User: The target is UPF0235 protein HY699_03725 from a Deltaproteobacteria bacterium: MSTGFLTTTPGTVRVRIRLQPRASHNRIVGWHGQALKAQVTAPPVEGEANAALVRLVARAVELPPSAVRVVGGAKSREKLVEIETVSPADVAAQLERLAGGAVRVDKPEGPD

The starting design is a 76-residue minibinder: SKEKEKKLEELIEMLKDNFKDFIKFIIDLGKEVIEAAKNGSLKFEKIKKEFEEDVEDFLETLILILKKIIKVLKNQ

In silico complex, binder last:
């Protein structure tokens, strides 16, 4: 089941992400075409950028990093990310809300 | 409203952050070009690709933030 630019199946959500490394903050910026634009502070080194993206997405949807994987585009700034969840509709709604707002996801003084 | 004012302040700060990031990128790219030229290792195709992709990314982000600001102002 697809929700806009998200693909929802039982137990998973998949989202296309355009990754922008070297940013000053980790954040979800918004939809650009069919991809969610995300910023990470990590350099544009494949392993580091992918790891930072996994952490950003996990924090954004309030799931552990183990629930999030880069399943496509490992060598590209155009990534396919899969999120394992018992509530795919809730995760999809969280991503849509974050894409519409100006929310800093990886803020150090937030919830401990 | 106060919530809209707070959202606008956050968007402006995000805009400032991304403009600073863009300027830093341009300065760092210039340094990279100078260093590569000094070492005789200047790879024009790599530098061109990096410039085009990263400039597009920064501009794309700035445009997205501006569109969000405009949306907030229109939704008074």
């Amino acid at each position: 089941m697809s929700t806009g630019f998200l693909t929802t199946t039982p137990g998973t959500v998949r989202v296309r992400i355009r990754l922008q490394p070297r940013a000053s903050h980790n954040r979800i910026v918004g939809w650009h075409g069919q991809a969610l634009k995300a910023q990470v502070t990590a350099p544009p080194v494949e392993g580091e950028a992918n790891a930072a993206l996994v952490r950003l997405v996990a924090r954004a949807v309030e799931l552990p990093p183990s629930a999030v994987r880069v399943v496509g585009g490992a060598k590209s700034r155009e990534k396919l990310v899969e999120i394992e969840t018992v509530s795919p509709a809730d995760v999809a709604a969280q991503l849509e809300r974050l894409a519409g707002g100006a929310v800093r996801v990886d803020k150090p003084e937030g919830p401990d | 409203s106060k919530e809209k004012e707070k959202k606008l302040e956050e968007l402006i700060e995000m805009l400032k952050d991304n403009f600073k990031d863009f300027i830093k990128f341009i300065i760092d790219l210039g340094k990279e070009v100078i260093e590569a030229a000094k070492n005789g290792s200047l790879k024009f195709e790599k530098i061109k690709k990096e410039f085009e992709e990263d400039v597009e990314d920064f501009l794309e982000t700035l445009i997205l933030i501006l569109k969000k600001i405009i949306k907030v102002l229109k939704n008074q």

What is the site like?

Reply: It spans strands and loops rich in positive charge, including the target's Arg18, Arg22, Arg27, Lys37 and Arg77, with a nonpolar patch around Val29 and Ala102. The binder lays two helices against it. All structures and binding effects here are predictions from modelled interfaces, not measurements.

User: What does Met14Phe/Asp54Tyr do to the binder?

Reply: Met14, on the first helix, packs against the target's Arg27, Val29 and Ala102. Asp54, on the second, forms salt bridges with target Arg22 and Arg77. The pair is predicted to be highly advantageous and becomes the running best. Phe14 keeps methionine's partners and adds Gln39, while Tyr54 gives up the salt bridges and rests on Arg22. The ring at 14 may fill the patch better, though this round cannot separate the substitutions.

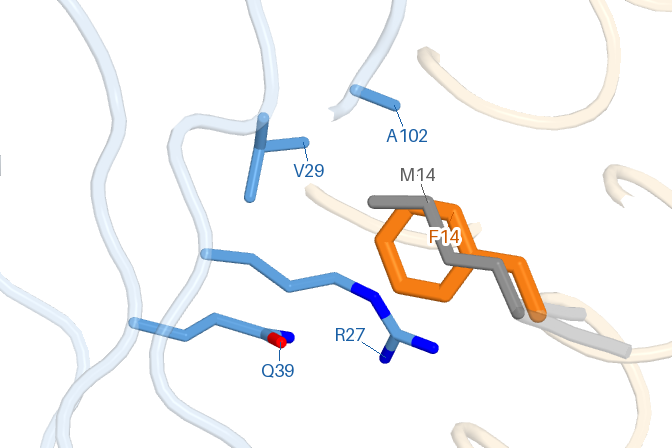
Met14Phe beside target Arg27, Val29, Gln39 and Ala102, with the old side chain gray, the new one orange and target residues blue. In every panel, a dashed line is a polar contact in that particular model; the discussion ignores those that don't recur across predictions.

User: What about Tyr54Asp/Glu56Gln?

Reply: Tyr54 leans on the target's Arg22, and Glu56 pairs with its Arg18 and Arg77. The prediction is heavily damaging. Asp54 regains a bridge to Arg77, but Gln56 only grazes Lys37, and the binder's Phe25 loses touch with Arg22. Weakening the packing on Arg22 while removing a charge may be the cost.

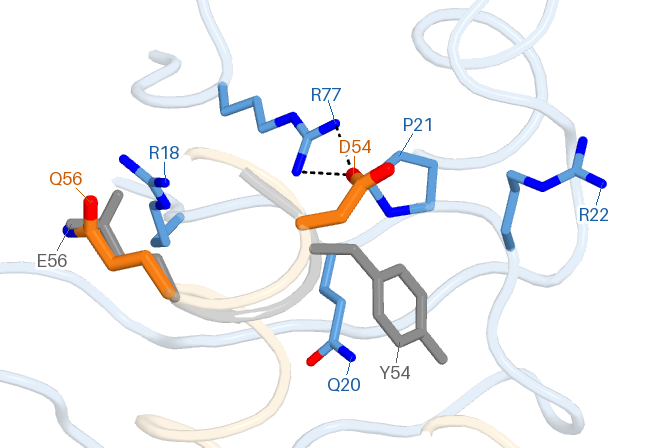
Tyr54Asp/Glu56Gln near target Arg18, Arg22 and Arg77.

User: How does Phe14Trp/Glu53Asp/Asp57Met fare?

Reply: Phe14 covers the target's Val29 patch, Glu53 brushes its Arg77, and Asp57 packs on Gln20 while bridging to Lys37 and Arg77. This set is predicted to be damaging. Trp14 loses Val29 and Gln39, Asp53 stays marginal, and Met57 packs on Gln20, Pro21 and Arg77 without any salt bridge. Poorer fit at 14 and lost charge at 57 are both plausible causes.

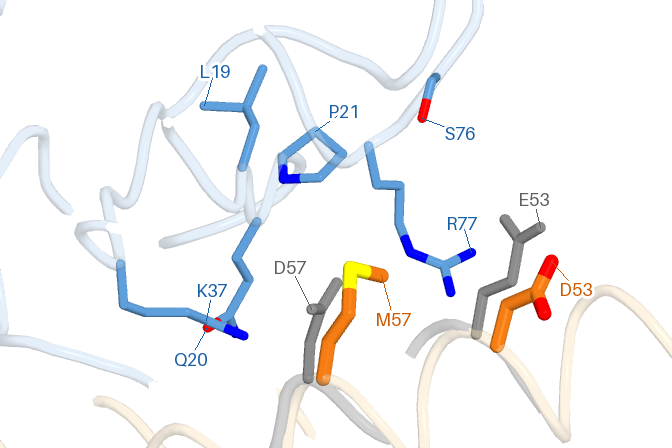
Asp57Met and Glu53Asp near target Gln20, Pro21, Lys37 and Arg77.

User: And Phe25Val/Tyr54Asp?

Reply: Both old rings pack against the target's Arg22. Replacing them is predicted to be advantageous, giving a new running best that retains Phe14. Val25 hardly reaches Arg22, but Asp54 bridges to both Arg22 and Arg77. The binder's Glu53 picks up Arg18 as Glu56 loses its bridges. The smaller valine may let Arg22 settle against the aspartate. With Asp54 restored, the first round's gain also looks more attributable to Phe14.

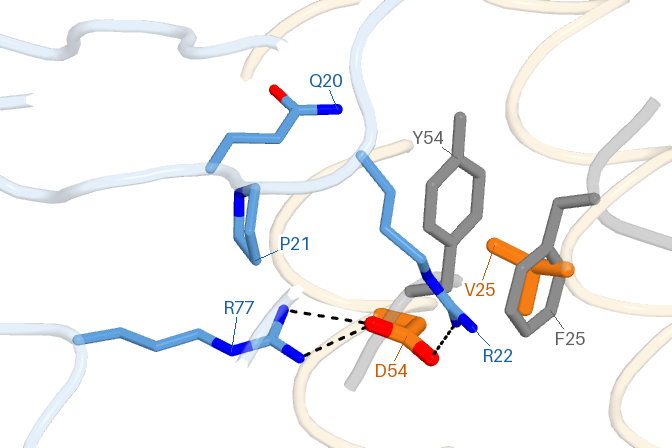
Tyr54Asp and Phe25Val near target Arg22 and Arg77.

User: What happens with Phe14Ile/Glu50Arg/Glu56Met?

Reply: Phe14 contacts the target's Arg27, Val29, Gln39 and Ala102, while Glu50 and Glu56 just skim its Arg77 and Arg18, respectively. Together the substitutions are predicted to be very damaging. Ile14 retains only Arg27, Arg50 finds no stable partner, and Met56 remains peripheral. Isoleucine probably underfills the patch, and added positive charge may be unwelcome near the target's arginines.

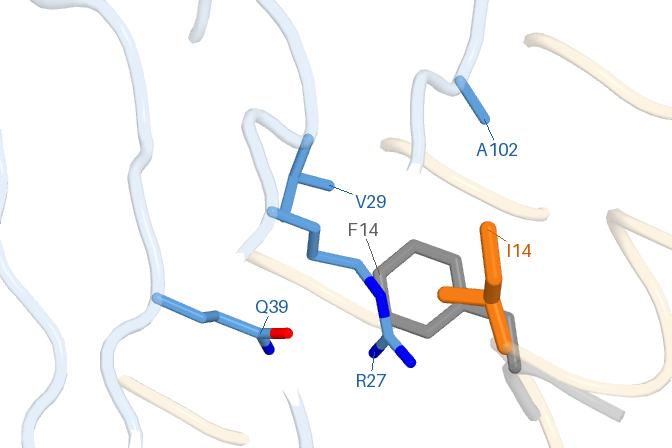
Phe14Ile beside target Arg27, Val29, Gln39 and Ala102.

User: What comes of Phe14Glu/Asp17Asn?

Reply: Next to Phe14 and its patch, the binder's Asp17 packs on target Ser24, hydrogen-bonds to His25 and bridges to Arg27. A strongly damaging effect is predicted. Glu14 takes over the Arg27 bridge but loses the rest of the patch, and Asn17 keeps only Ser24. A relocated charge apparently cannot replace the ring's packing and the aspartate's bonds.

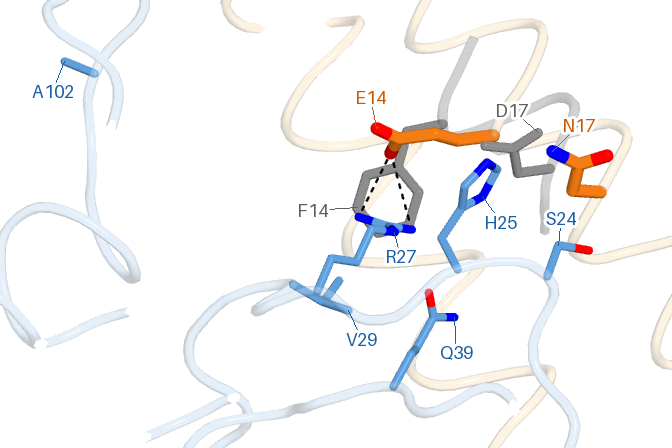
Phe14Glu/Asp17Asn near target Ser24, His25, Arg27 and Val29.

User: How about Asp17Gln/Asp54Glu?

Reply: Asp17 engages the target's Ser24, His25 and Arg27, and Asp54 its Arg22 and Arg77. These longer side chains are predicted to be damaging. Glu54 preserves both bridges, whereas Gln17 hydrogen-bonds to Ser24 and lets go of His25 and Arg27. That suggests the missing charge at 17 is the larger problem.

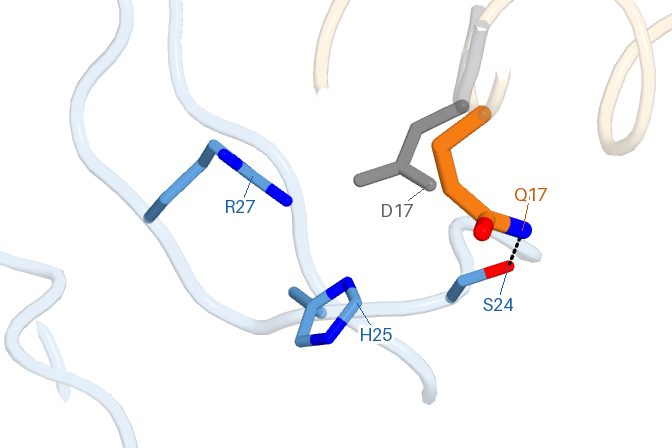
Asp17Gln beside target Ser24, His25 and Arg27.

User: What does Glu53Gln/Glu60Ser do?

Reply: Glu53 bridges to the target's Arg18 and packs on Arg77. Glu60 hydrogen-bonds to its His32 and bridges to Lys37. The pair is predicted to be tolerated, with essentially no change, so the running best stands. Gln53 hydrogen-bonds to Arg18 and still packs on Arg77, while Ser60 touches His32 and hydrogen-bonds to Lys37. Neutral polar groups seem sufficient here.

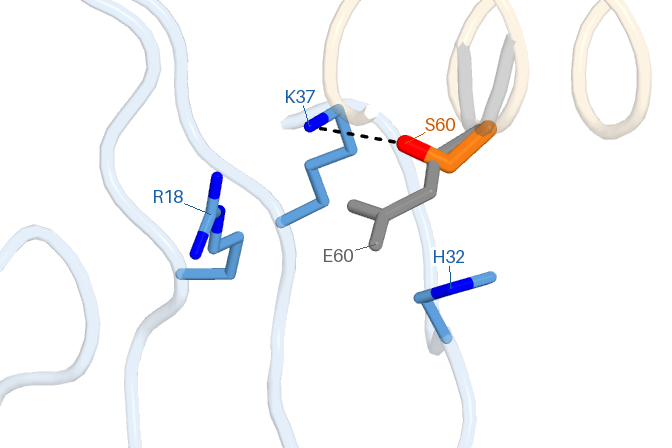
Glu60Ser beside target Arg18, His32 and Lys37.

User: And Phe14Ala/Asp21Glu/Val25Asp?

Reply: Phe14 sits on the target's Val29 patch, and Val25 grazes its Arg22. Asp21 packs on target Ala23 and Ser24, hydrogen-bonding to the serine's side chain and backbone. The combination is predicted to be severely damaging. No reliable binding arrangement emerges, so contacts cannot explain it, though losing the ring is a reasonable suspect.

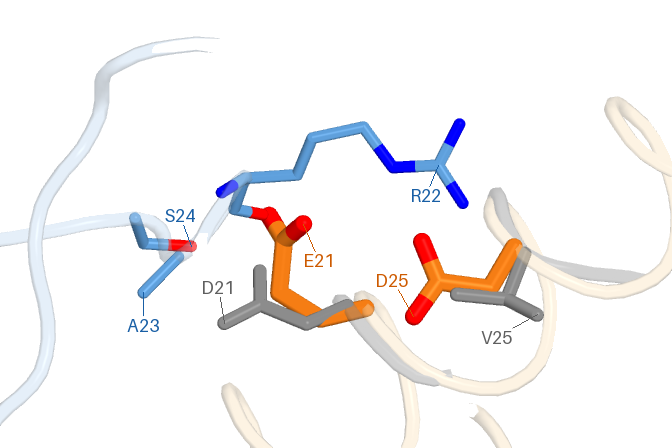
Asp21Glu and Val25Asp, laid onto the earlier design's pose, near target Arg22, Ala23 and Ser24.

User: What about Asp17Asn/Asp57Gln/Thr61Ser?

Reply: Asp17 pairs with the target's Arg27, Asp57 with its Arg18, Lys37 and Arg77, and Thr61 hydrogen-bonds to its Gln20. Here the prediction is very damaging, and the binder's placement becomes uncertain. Neutralizing both aspartates may remove too much attraction to this basic surface, although the serine could contribute.

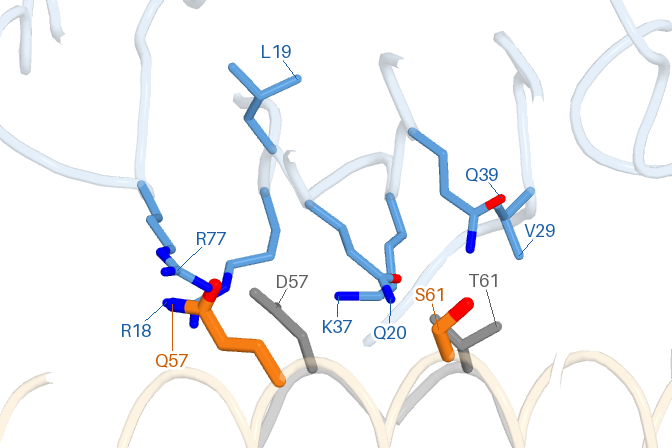
Asp57Gln/Thr61Ser, laid onto the earlier design's pose, near target Arg18, Gln20, Lys37 and Arg77.

User: How does Glu53Asp/Lys68Phe turn out?

Reply: Glu53 contacts the target's Arg18 and Arg77. Lys68 packs on target Ala102 and hydrogen-bonds to the backbone of Val29, Ala99 and Gly100. This pair is predicted to be tolerated, about level with the running best, and is not carried forward. Asp53 keeps only Arg77, but the binder's Glu56 picks up Arg18. Phe68 lies against Val29, Gly100 and Ala102, so packing may compensate for the lost hydrogen bonds.

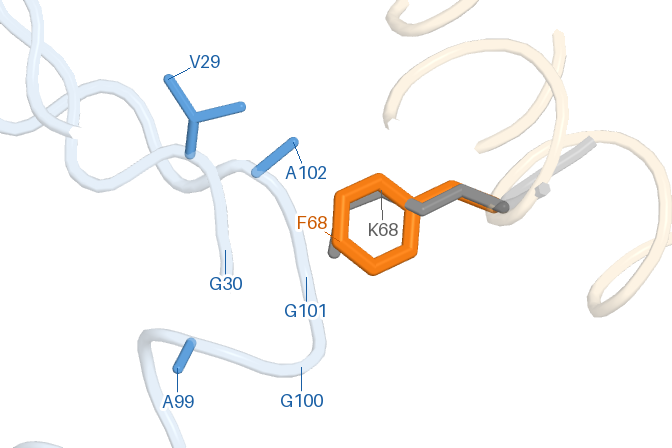
Lys68Phe beside target Val29, Ala99, Gly100 and Ala102.

User: What follows from Glu50Gln/Leu64Trp?

Reply: Glu50 is at the fringe of the target's Arg77, and Leu64 packs on its Val29, Gly30 and Lys37. The substitutions are predicted to be highly damaging. Gln50 stays marginal, while Trp64 trades Lys37 for His32 and Ala102, and the binder's Glu60 loses its hydrogen bond to His32. The bulky ring may crowd its neighbours, but the lost charge at 50 could matter too.

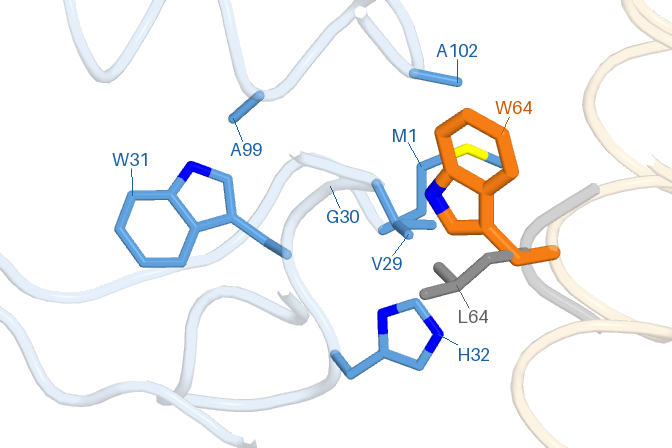
Leu64Trp beside target Val29, Gly30, His32 and Ala102.

User: And Glu50Pro/Glu53Asp?

Reply: Glu50 brushes the target's Arg77, while Glu53 packs on it and bridges to Arg18. The predicted effect is strongly damaging. Both new residues make only glancing contact, and the binder's distant Lys68 loses Gly100 and Ala102. Since Asp53 appears in a tolerated pair, proline is the likelier cause, perhaps by distorting the second helix.

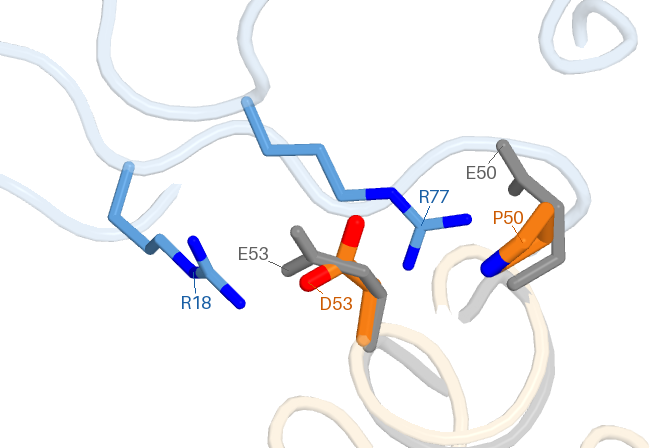
Glu53Asp and Glu50Pro near target Arg18 and Arg77.

User: What does Asp21Ser/Asp57Ile/Thr61Tyr do?

Reply: Asp21 holds the target's Ala23 and Ser24, Asp57 sits among its Arg18, Lys37 and Arg77, and Thr61 bonds to its Gln20. The set is predicted to be severely damaging and yields no trustworthy complex. Isoleucine cannot pair with those charges, and tyrosine may be too large for threonine's place, but neither is tested alone.

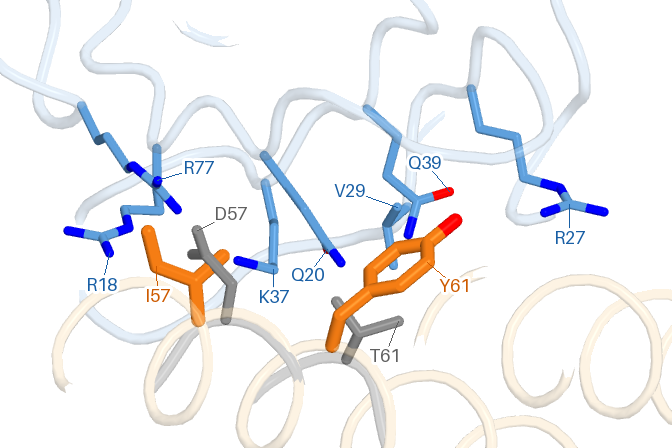
Asp57Ile/Thr61Tyr, laid onto the earlier design's pose, near target Arg18, Gln20, Lys37 and Arg77.

User: How about Thr61His/Lys68Glu?

Reply: Thr61 hydrogen-bonds to the target's Gln20, and Lys68 to its backbone at Val29, Ala99 and Gly100. This is predicted to be very damaging, with no dependable pose to inspect. Glutamate would plausibly repel the backbone carbonyls that suit lysine, and histidine may fit poorly beside Gln20.

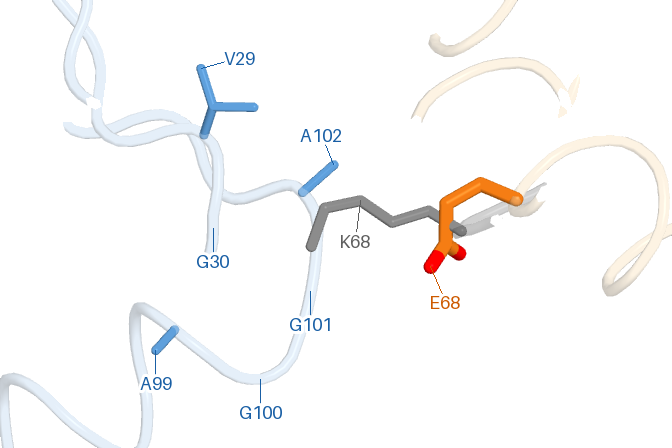
Lys68Glu beside target Val29, Ala99, Gly100 and Ala102.

User: What happens with Phe14Gln/Asp57Tyr/Lys68Ser?

Reply: Phe14 packs on the target's Val29 patch, Asp57 bridges to its Arg18, Lys37 and Arg77, and Lys68 reaches its backbone around Gly100. Changing them together is predicted to be heavily damaging. The binder again has no convincing position, probably because packing, charge pairing and backbone bonding are disturbed at once.

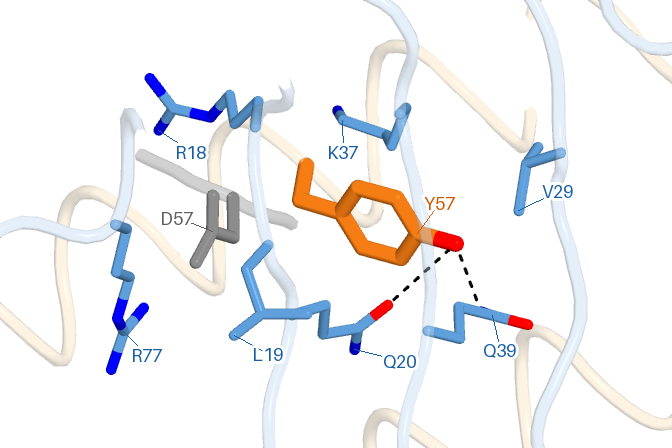
Asp57Tyr near target Arg18, Gln20, Lys37 and Arg77.

User: And Lys7Glu/Asp21Asn/Glu56Gln?

Reply: Lys7 has no consistent target partner, Asp21 contacts the target's Ala23 and Ser24, and Glu56 skims its Arg18. The set is predicted to be advantageous and becomes the running best. Glu7 grazes Ala102, Asn21 keeps Ala23 and hydrogen-bonds to the Arg22 backbone, and Gln56 packs on Arg18. The binder's Asp17 now bonds to Ser24 instead of His25, and Phe14 exchanges Ala102 for Val103. A better fit along the target loop may help, though no single substitution can be credited. Unlike in the second round, Gln56 replaces a glutamate that has no salt bridges to lose.

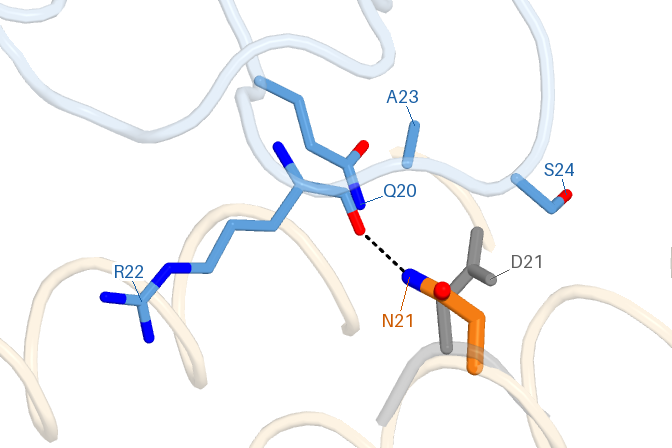
Asp21Asn beside target Arg22, Ala23 and Ser24.

User: Which design is best overall?

Reply: That last one, which carries Lys7Glu/Met14Phe/Asp21Asn/Phe25Val/Glu56Gln. It is predicted to bind far better than the start, with a confidently modelled interface: SKEKEKELEELIEFLKDNFKNFIKVIIDLGKEVIEAAKNGSLKFEKIKKEFEEDVQDFLETLILILKKIIKVLKNQ

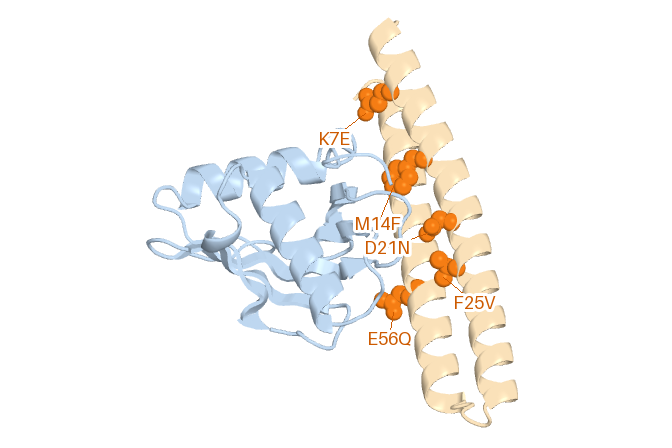
The final complex, with the target pale blue, the binder pale orange and side chains that differ from the start as orange spheres.

User: What does this target want from a binder?

Reply: The predictions favor acidic side chains facing its basic residues, supported by well-fitted nonpolar packing, though every round combines substitutions and individual roles are inferred.

On the binder's first helix, they favor phenylalanine at 14 against the target's Arg27, Val29 and Gln39, and aspartate at 17 for Arg27. Asparagine at 21 and valine at 25 suit the target loop around Arg22.

On the second helix, they favor Asp57 among the target's Arg18, Lys37 and Arg77, with Glu50 and Asp54 toward Arg22 and Arg77. Thr61 supplies a small hydrogen-bonding partner for Gln20, and Leu64 a moderately sized nonpolar group over Val29. Position 68 accepts lysine for backbone bonds or phenylalanine for packing, while 53, 56 and 60 can accommodate neutral polar residues.

The predictions argue against replacing Phe14, removing the charge at 17 or 57, adding bulk at 61 or 64, placing an acid at 68, and putting proline or arginine at 50.